# Substitutions in an antibody Fv against a lysozyme inhibitor

The Fv covered a patch of β-strands and adjoining loops, where aromatic side chains lay among threonines and scattered charges. This surface belonged to a Burkholderiales protein of the membrane-bound lysozyme inhibitor of c-type lysozyme family.

Target: MKASLISAACLAVAAPFATAQNKPATKPAAPAAEVTLVCEAVYLPARTTWTRTVGIAYDKKRVRAVQIDGVPVYTFAIQETMILTAVDNERIQIDTAAQTWSSDFRGQATAQGRCERQ

Starting Fv: VH: QVQLVQSGAEVKKPGASVKVSCKAFGYNFIYNQIHWVRQAPGQGLEWVGWIDPVTGDTKYAQKFQGRVTMTRDTSISTAYMELSRLRSDDTAVYYCARARKPGPGIKFDVWGQGTMVTVSS VL: DIQMTQSPSSVSASVGDRVTIACRASQDIYKYLNWYQQRPGKAPQLLIYAASTLKSGVPSRFSGSGSGTDFTLTINSLQPEDFATYYCQQTFDDPFTFGGGTKLEIK

The predicted pose of the binder on its target:
């Protein structure tokens, strides 16, 4: 009942991670950006390696803002340790606990990579 | 807006080196690769190599391997390309370009104005 | 290295014409092809990436098609500002080679 009430508090606080998809940030990213992941993603079929940078800002323990390569992403969802988003037809999954990147361009290319926290 | 501004034209003698700078404005420099492309007078475009500003990693076209060095200074948002042991067929305009990665490949969406390097005795 | 062959090397056309430029890769590059426009004395500018996706702000009279080894840039209803040199570029494998260019001249 504590954690499960998630509480609604979570709900109040967490105005729910799962529903963040259409909430554009009307202000600059929160000044408390705290985590940067640097991911080396290998794209197929071309086998090109690209460094992808994920910026994460928190408000208390909740992800408040996400940046991909320094560009704010206004539509993202949080599922446990996963950040789910899309930029320019690339669907992106970042596991902040496993420190991995995976992404795809709707079947035209896929990427996998490992990330390091800065 | 987003812009790459390169250093001015250079005249060099065969055997010398040249270092061209490319300063980025209007975006955070470290988040995109910088590629270098050259164009000899009246000729087509030739890819020289790239640098990743985050890691400093580089890749060069084989014909330039051993003569080109790409570096960056993230504190001033600037990339550099140095070409050594110059010869007359290195005479070209040298462009830097920002490479963006949200497509299946890469795209060079912003280019510097170019730096003419003339190699003559 | 992947060779990119562009044809024709030059074309003369009138305002309002439909112009087609071909680009062929020496191996399968899927859709990893960009098109650039270069006006005299200027840096190249991106028109199309991923074979067929127009860069934001590029007029819809430009279109790209193809996959694998054969690609086409089409300009429908040519305008005065379209007289320039056009380059294809593969982005599949480094070195990211360019085609030889196609100079589009006013007739």
């Amino acid at each position: 009942m504590k954690a499960s009430l998630i509480s609604a508090a979570c709900l109040a606080v967490a105005a729910p991670f799962a529903t963040a998809q259409n909430k554009p940030a009307t202000k600059p990213a929160a000044p408390a950006a705290e985590v940067t992941l640097v991911c080396e993603a290998v794209y197929l079929p071309a086998r090109t390696t690209w460094t992808r940078t994920v910026g994460i800002a928190y408000d208390k323990k909740r992800v408040r803002a996400v940046q991909i390569d320094g560009v704010p992403v206004y539509t993202f969802a949080i599922q446990e340790t996963m950040i789910l988003t899309a930029v320019d037809n690339e669907r992106i999954q970042i596991d902040t606990a496993a420190q991995t990147w995976s992404s795809d361009f709707r079947g035209q290319a896929t990427a996998q990579g490992r990330c390091e926290r800065q | 807006q987003v812009q790459l501004v390169q250093s001015g034209a250079e005249v060099k003698k065969p055997g010398a080196s040249v270092k061209v700078s490319c300063k980025a404005f209007g975006y955070n420099f470290i988040y995109n690769q910088i590629h270098w492309v050259r164009q000899a007078p009246g000729q087509g475009l030739e890819w020289v190599g790239w640098i990743d500003p985050v890691t400093g990693d580089t890749k060069y076209a084989q014909k330039f391997q051993g003569r080109v060095t790409m570096t960056r200074d993230t504190s001033i948002s600037t990339a550099y390309m140095e070409l050594s042991r110059l010869r007359s067929d290195d005479t070209a305009v040298y462009y830097c370009a920002r490479a963006r990665k949200p497509g299946p490949g890469i795209k060079f969406d912003v280019w510097g104005q170019g730096t003419m390097v003339t190699v003559s005795s | 290295d992947i060779q990119m062959t562009q044809s024709p090397s030059s074309v003369s056309a009138s305002v309002g014409d439909r112009v087609t430029i071909a680009c062929r890769a020496s191996q399968d590059i899927y859709k990893y092809l960009n098109w650039y426009q270069q006006r005299p004395g200027k840096a190249p500018q991106l028109l199309i990436y991923a074979a067929s996706t127009l860069k934001s702000g590029v007029p819809s009279r430009f279109s790209g098609s193809g996959s694998g080894t054969d690609f086409t840039l089409t300009i429908n209803s040519l305008q005065p500002e379209d007289f320039a040199t056009y380059y294809c570029q593969q982005t599949f494998d480094d070195p990211f080679t360019f085609g030889g260019g196609t100079k589009l001249e006013i007739k």

All structures and binding effects were computed, and none was tested by experiment. Numbering is sequential along each chain, and binder residues are marked VH or VL.

Initially, VH gathered around target Trp50 and Thr51, while VL aromatics covered the target loop at Pro45 and Ala46. Each round modified the template, meaning the best design so far.

## Round 1: VH Gln33Tyr and Gly103Val

Against the template, this pair was predicted to bind far more weakly. VH Gln33 had rested on target Trp50, and VH Gly103 had grazed target Phe105. The variant could not be placed reliably, leaving the cause unresolved.

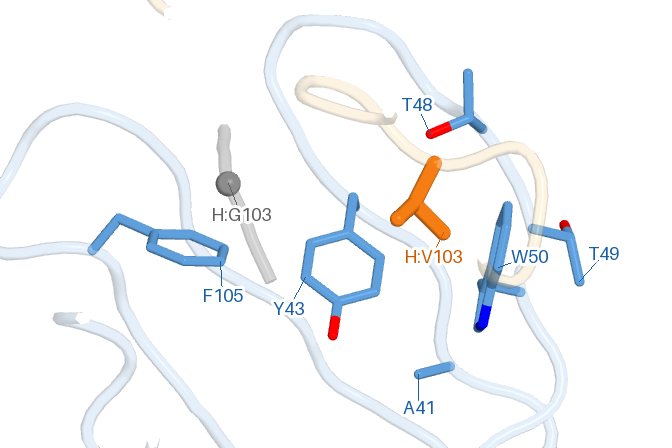
VH Gly103Val overlaid on the template pose near target Trp50 and Phe105, with the old residue gray, the new orange and the target blue. Dashes in these pictures mark polar contacts in a single prediction; the description keeps to bonds found in a majority of the models.

## Round 2: VH Ile106Leu and VL Phe92Asn

These substitutions greatly reduced predicted affinity. VH Ile106 had contacted target Trp50, and VL Phe92 had covered target Pro45 and Ala46. Lost hydrophobic packing was plausible, but no dependable pose supported that inference.

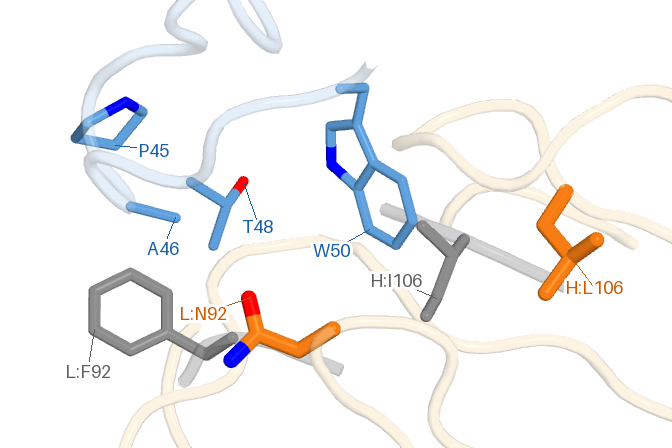
VH Ile106Leu and VL Phe92Asn with target Pro45, Ala46 and Trp50.

## Round 3: VH Pro102Arg and VL Tyr32Phe

This pair was a predicted loser for binding, by a wide margin. VH Pro102 had brushed target Phe105, while VL Tyr32 had lain against target Pro45 and Ala46. The new pose was uncertain, and neither substitution could be blamed separately.

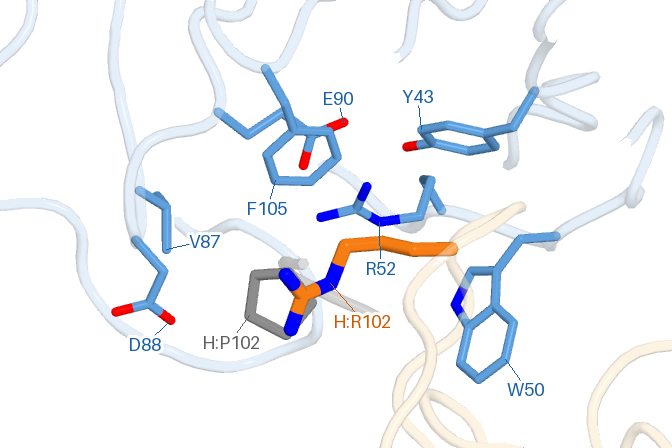
VH Pro102Arg overlaid on the template pose near target Arg52, Asp88 and Phe105.

## Round 4: VH Thr55Ser and Lys101Arg

These changes were expected to leave the complex about as stable. VH Ser55 kept a glancing contact with target Thr51 but lost another with Glu40. VH Arg101 retained target Trp50, exchanged Arg52 for Tyr43 and hydrogen-bonded to Thr48. Although VH Gln33 and Asp52 also gained bonds to the target backbone, no net benefit emerged.

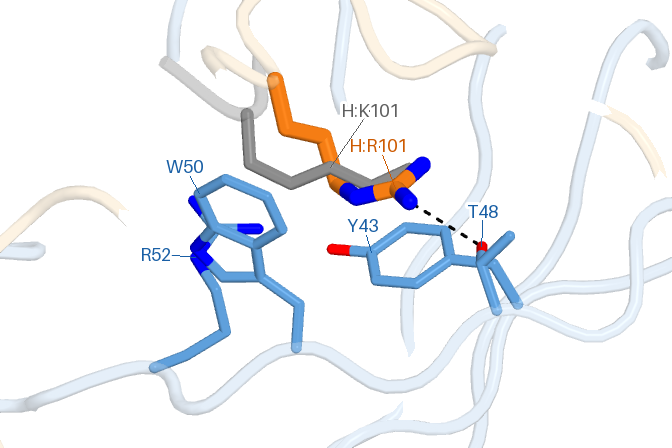
VH Lys101Arg with target Tyr43, Thr48, Trp50 and Arg52.

## Round 5: VH Ala99Phe and Pro102Val

Compared with the template, modelled binding was about equivalent. VH Phe99 contacted target Trp50 as alanine had, and VH Val102 lay more fully against target Phe105 than proline had. The pose changed, however, so this did not show that phenylalanine fitted the original arrangement.

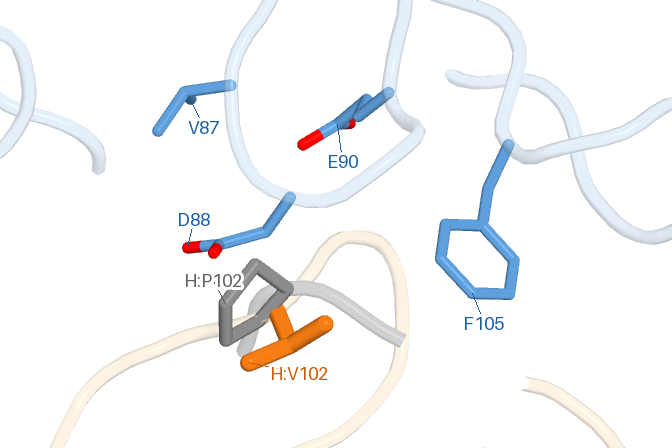
VH Pro102Val with target Val87, Asp88, Glu90 and Phe105.

## Round 6: VH Lys101Arg

Alone, this substitution was roughly neutral for predicted affinity. The lysine had lain along target Trp50 and Arg52, whereas arginine formed a salt bridge with target Asp88. The charge pair may merely have compensated for lost packing.

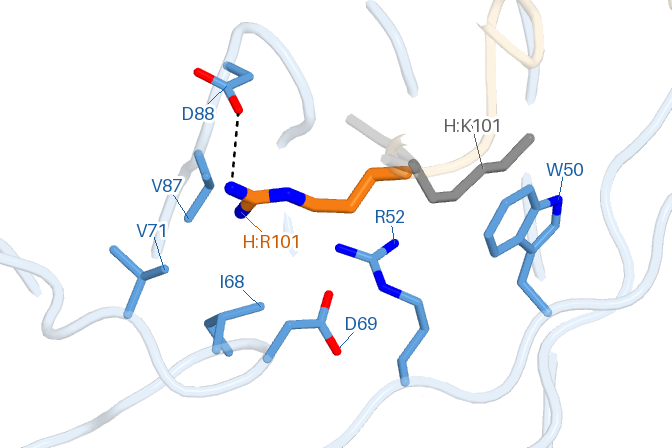
VH Lys101Arg with target Trp50, Arg52 and Asp88.

## Round 7: VH Ala99Trp and Gly103Asn

This combination lost to the template in predicted binding. VH Ala99 had sat against target Trp50, with VH Gly103 skimming target Phe105. No trustworthy pose emerged, and bulk alone was a doubtful explanation because VH Phe99 had been tolerated.

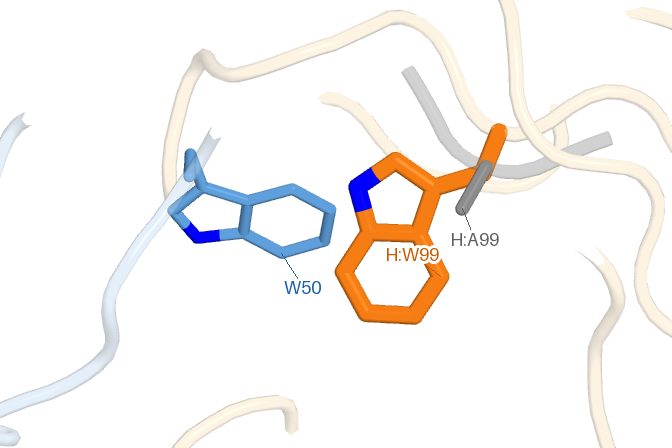
VH Ala99Trp with target Trp50.

## Round 8: VH Gly105Thr and VL Tyr32Val

The pair was expected to leave binding essentially unchanged. Neither residue at VH 105 engaged the target consistently. VL Val32 kept target Ala46 but lost Pro45, while VH Ile106 gained packing against target Thr48, possibly offsetting the loss.

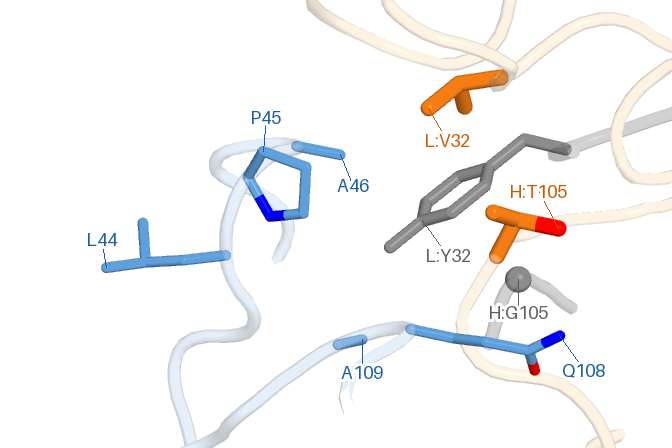
VL Tyr32Val and VH Gly105Thr with target Pro45, Ala46, Gln108 and Ala109.

## Round 9: VL Tyr30Phe

Predicted binding was comparable to the template's. Both rings rested on target Pro45, suggesting that the tyrosine hydroxyl added little against this nonpolar residue.

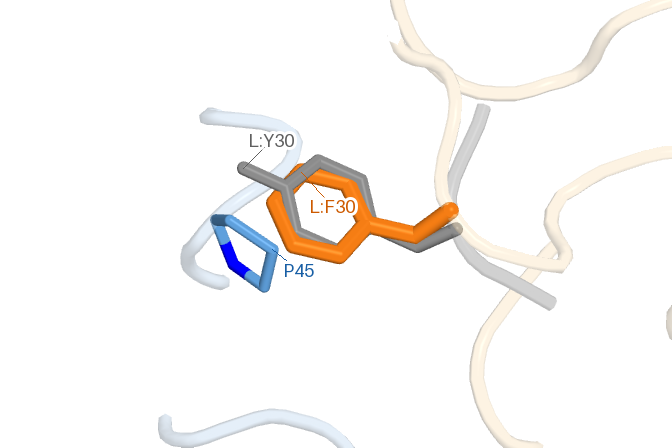
VL Tyr30Phe with target Pro45.

## Round 10: VH Tyr31Leu

This substitution reduced predicted affinity. VH Tyr31 had spanned target Thr53, Asp69 and Gly70. A shorter, branched leucine probably could not bridge strand and loop as the flat ring had, although the variant's pose was too uncertain to tell.

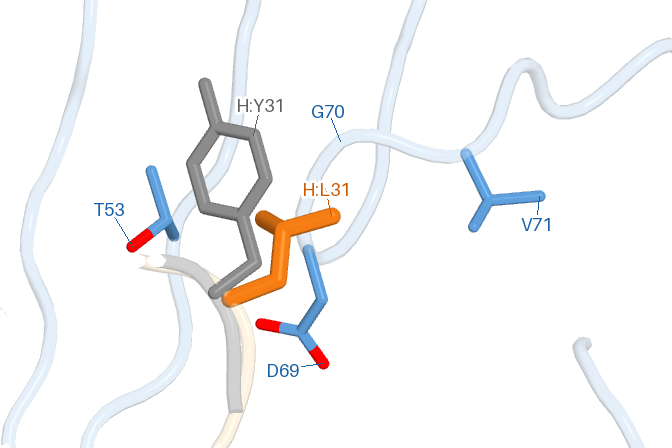
VH Tyr31Leu overlaid on the template pose near target Thr53, Asp69 and Gly70.

## Round 11: VH Lys101Ile and Pro104Val

This pair came out a loser in computed binding. VH Lys101 had packed along target Trp50 and Arg52, but isoleucine only grazed Trp50. VH Val104 met target Gln108 instead of Phe105. Reduced contact with either aromatic could have explained the decline.

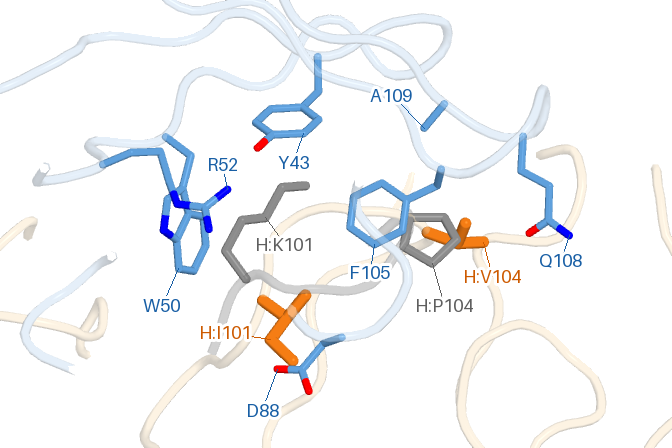
VH Lys101Ile and Pro104Val with target Trp50, Arg52, Phe105 and Gln108.

## Round 12: VH Ala99Leu and Gly103Phe

These substitutions were expected to weaken the complex. They enlarged two small residues, one against target Trp50 and one at the edge of target Phe105. Crowding was possible, but there was no reliable pose in which to check it.

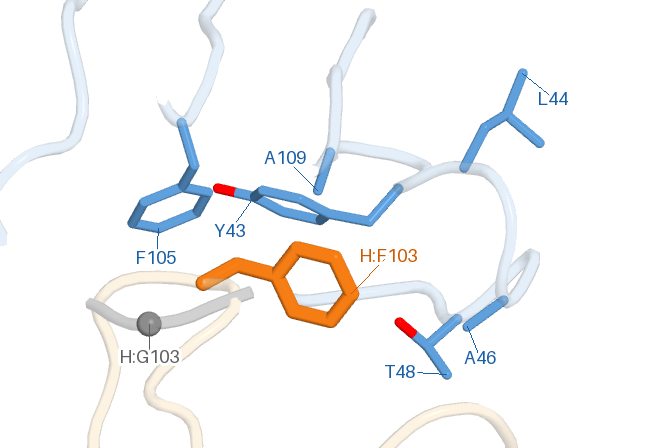
VH Gly103Phe overlaid on the template pose near target Tyr43 and Phe105.

## Round 13: VL Tyr30Ser

Relative to the template, predicted affinity was about the same. Serine gave up the ring's packing on target Pro45 and found no lasting replacement, suggesting that this contact was dispensable.

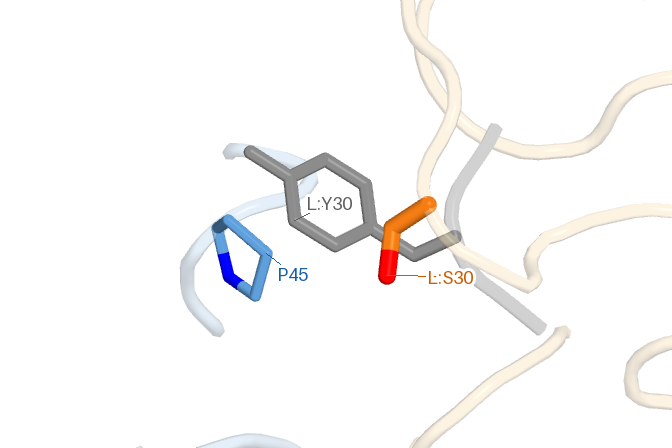
VL Tyr30Ser with target Pro45.

## Round 14: VH Val54Leu and Thr55Ser

The substitutions were approximately neutral for modelled affinity. VH Leu54 retained target Thr51 and also reached Val38, while VH Ser55 lost light contacts with target Glu40 and Thr51. These effects may have been small or offsetting.

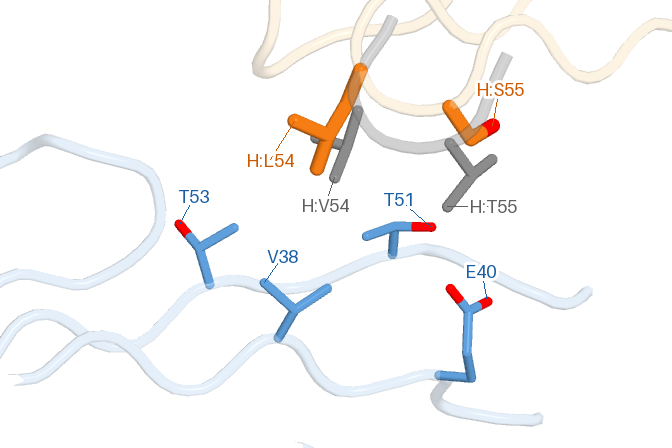
VH Val54Leu and Thr55Ser with target Val38, Glu40 and Thr51.

## Round 15: VH Gln33Ile and Pro104Leu

The predictions made this pair a loser for binding. VH Ile33 kept target Trp50, and VH Leu104 extended beyond target Phe105 to Gln108 and Ala109. VH Lys101 gained a bond to the target Thr51 backbone and VL Ala50 met target Phe105, but VH Val54 lost target Thr51. These contacts did not readily explain the decline. The starting Fv remained the template.

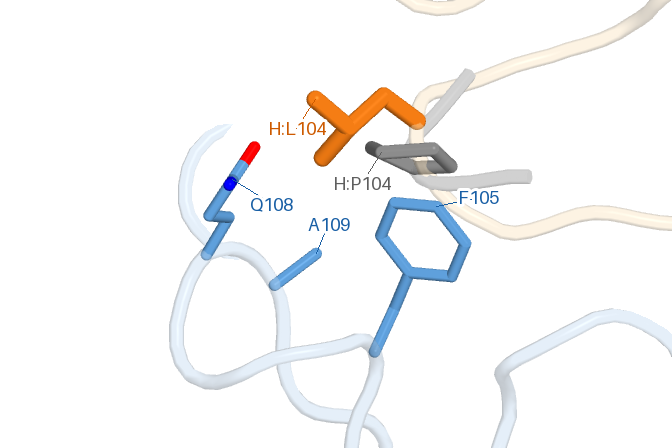
VH Pro104Leu with target Phe105, Gln108 and Ala109.

## Round 16: VH Asp52Gln and Asp57Thr

This pair was expected to strengthen the complex greatly, and the variant became the template. VH Asp52 had hydrogen-bonded to target Thr51. The longer, neutral glutamine packed against target Trp50 and Thr51 and bonded to the Thr49 backbone, as VH Gln33 now did too.

VH Asp57 had held a negative charge near target Glu40, which the uncharged threonine touched only lightly. Both relief of repulsion and better hydrogen bonding could have contributed, since neither substitution was tested alone.

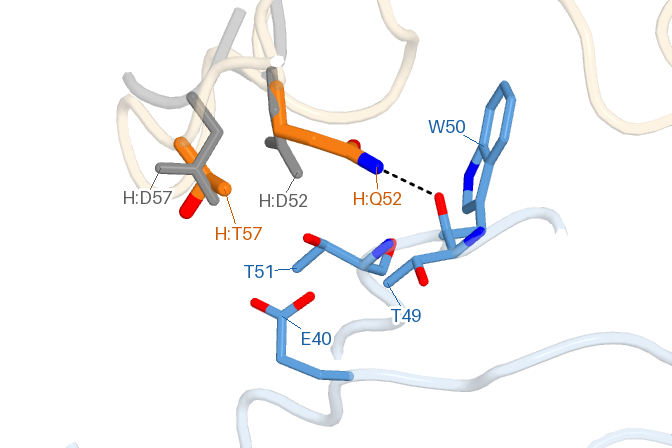
VH Asp52Gln and Asp57Thr with target Glu40, Thr49, Trp50 and Thr51.

## Round 17: VH Gly103Asp

Against the new template, predicted binding was stronger, and the substitution was kept. Where glycine had only skimmed target Phe105, aspartate packed against the ring and hydrogen-bonded to target Asn89. These gains apparently outweighed the nearby negative charge of target Asp88 and the loss of VL Phe96 packing on target Thr48. Glycine was therefore not required here, despite the earlier losses when it was replaced alongside other residues.

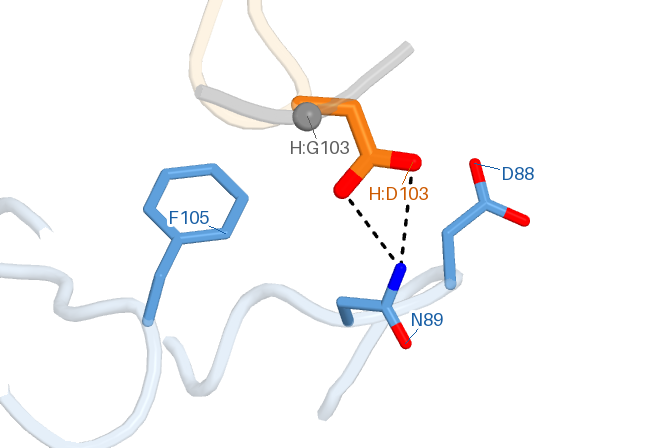
VH Gly103Asp with target Asp88, Asn89 and Phe105.

## The Fv with VH Asp52Gln, Asp57Thr and Gly103Asp

Best design overall: VH: QVQLVQSGAEVKKPGASVKVSCKAFGYNFIYNQIHWVRQAPGQGLEWVGWIQPVTGTTKYAQKFQGRVTMTRDTSISTAYMELSRLRSDDTAVYYCARARKPDPGIKFDVWGQGTMVTVSS VL: DIQMTQSPSSVSASVGDRVTIACRASQDIYKYLNWYQQRPGKAPQLLIYAASTLKSGVPSRFSGSGSGTDFTLTINSLQPEDFATYYCQQTFDDPFTFGGGTKLEIK

This design had a confidently modelled interface and far better predicted binding than the start. VH Gln52 now bonded to the backbone of target Thr51 rather than Thr49. VH Lys101, though close to the like-charged target Arg52, formed a salt bridge with target Asp88, perhaps easing the repulsion felt by VH Asp103.

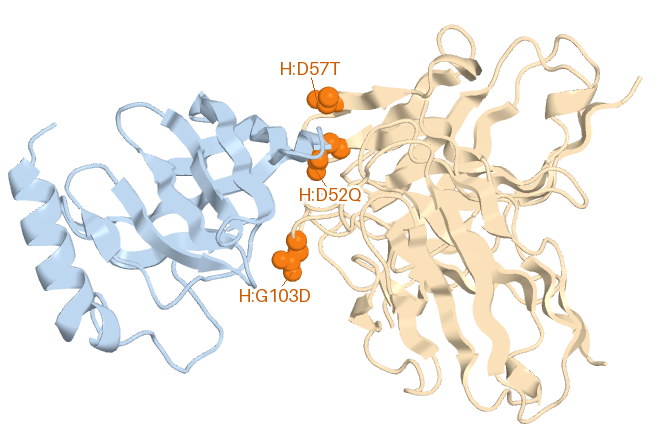
The whole final complex, with the target pale blue, the binder pale orange and the substituted side chains as orange spheres.

## What the target wanted from a binder

The predictions favored surrounding target Trp50 with VH Gln33, Ala99, Lys101, Pro102 and Ile106, while VH Tyr31 spread its ring across target Thr53, Asp69 and Gly70. Along the strands, they favored glutamines at VH 33 and 52 that could reach the target backbone, together with an uncharged VH 57 near target Glu40. Beside target Phe105, they favored aspartate at VH 103, hydrogen-bonded to target Asn89.

VH 101 accepted either long, basic side chain, and VL 30 and 32 tolerated smaller residues. The predictions argued against leucine at VH 31 and, less certainly because the changes were paired, against replacing VH Pro104, VH Ile106 or VL Phe92, which covered target Pro45 and Ala46. Added hydrophobic bulk brought no predicted gain in any variant that carried it.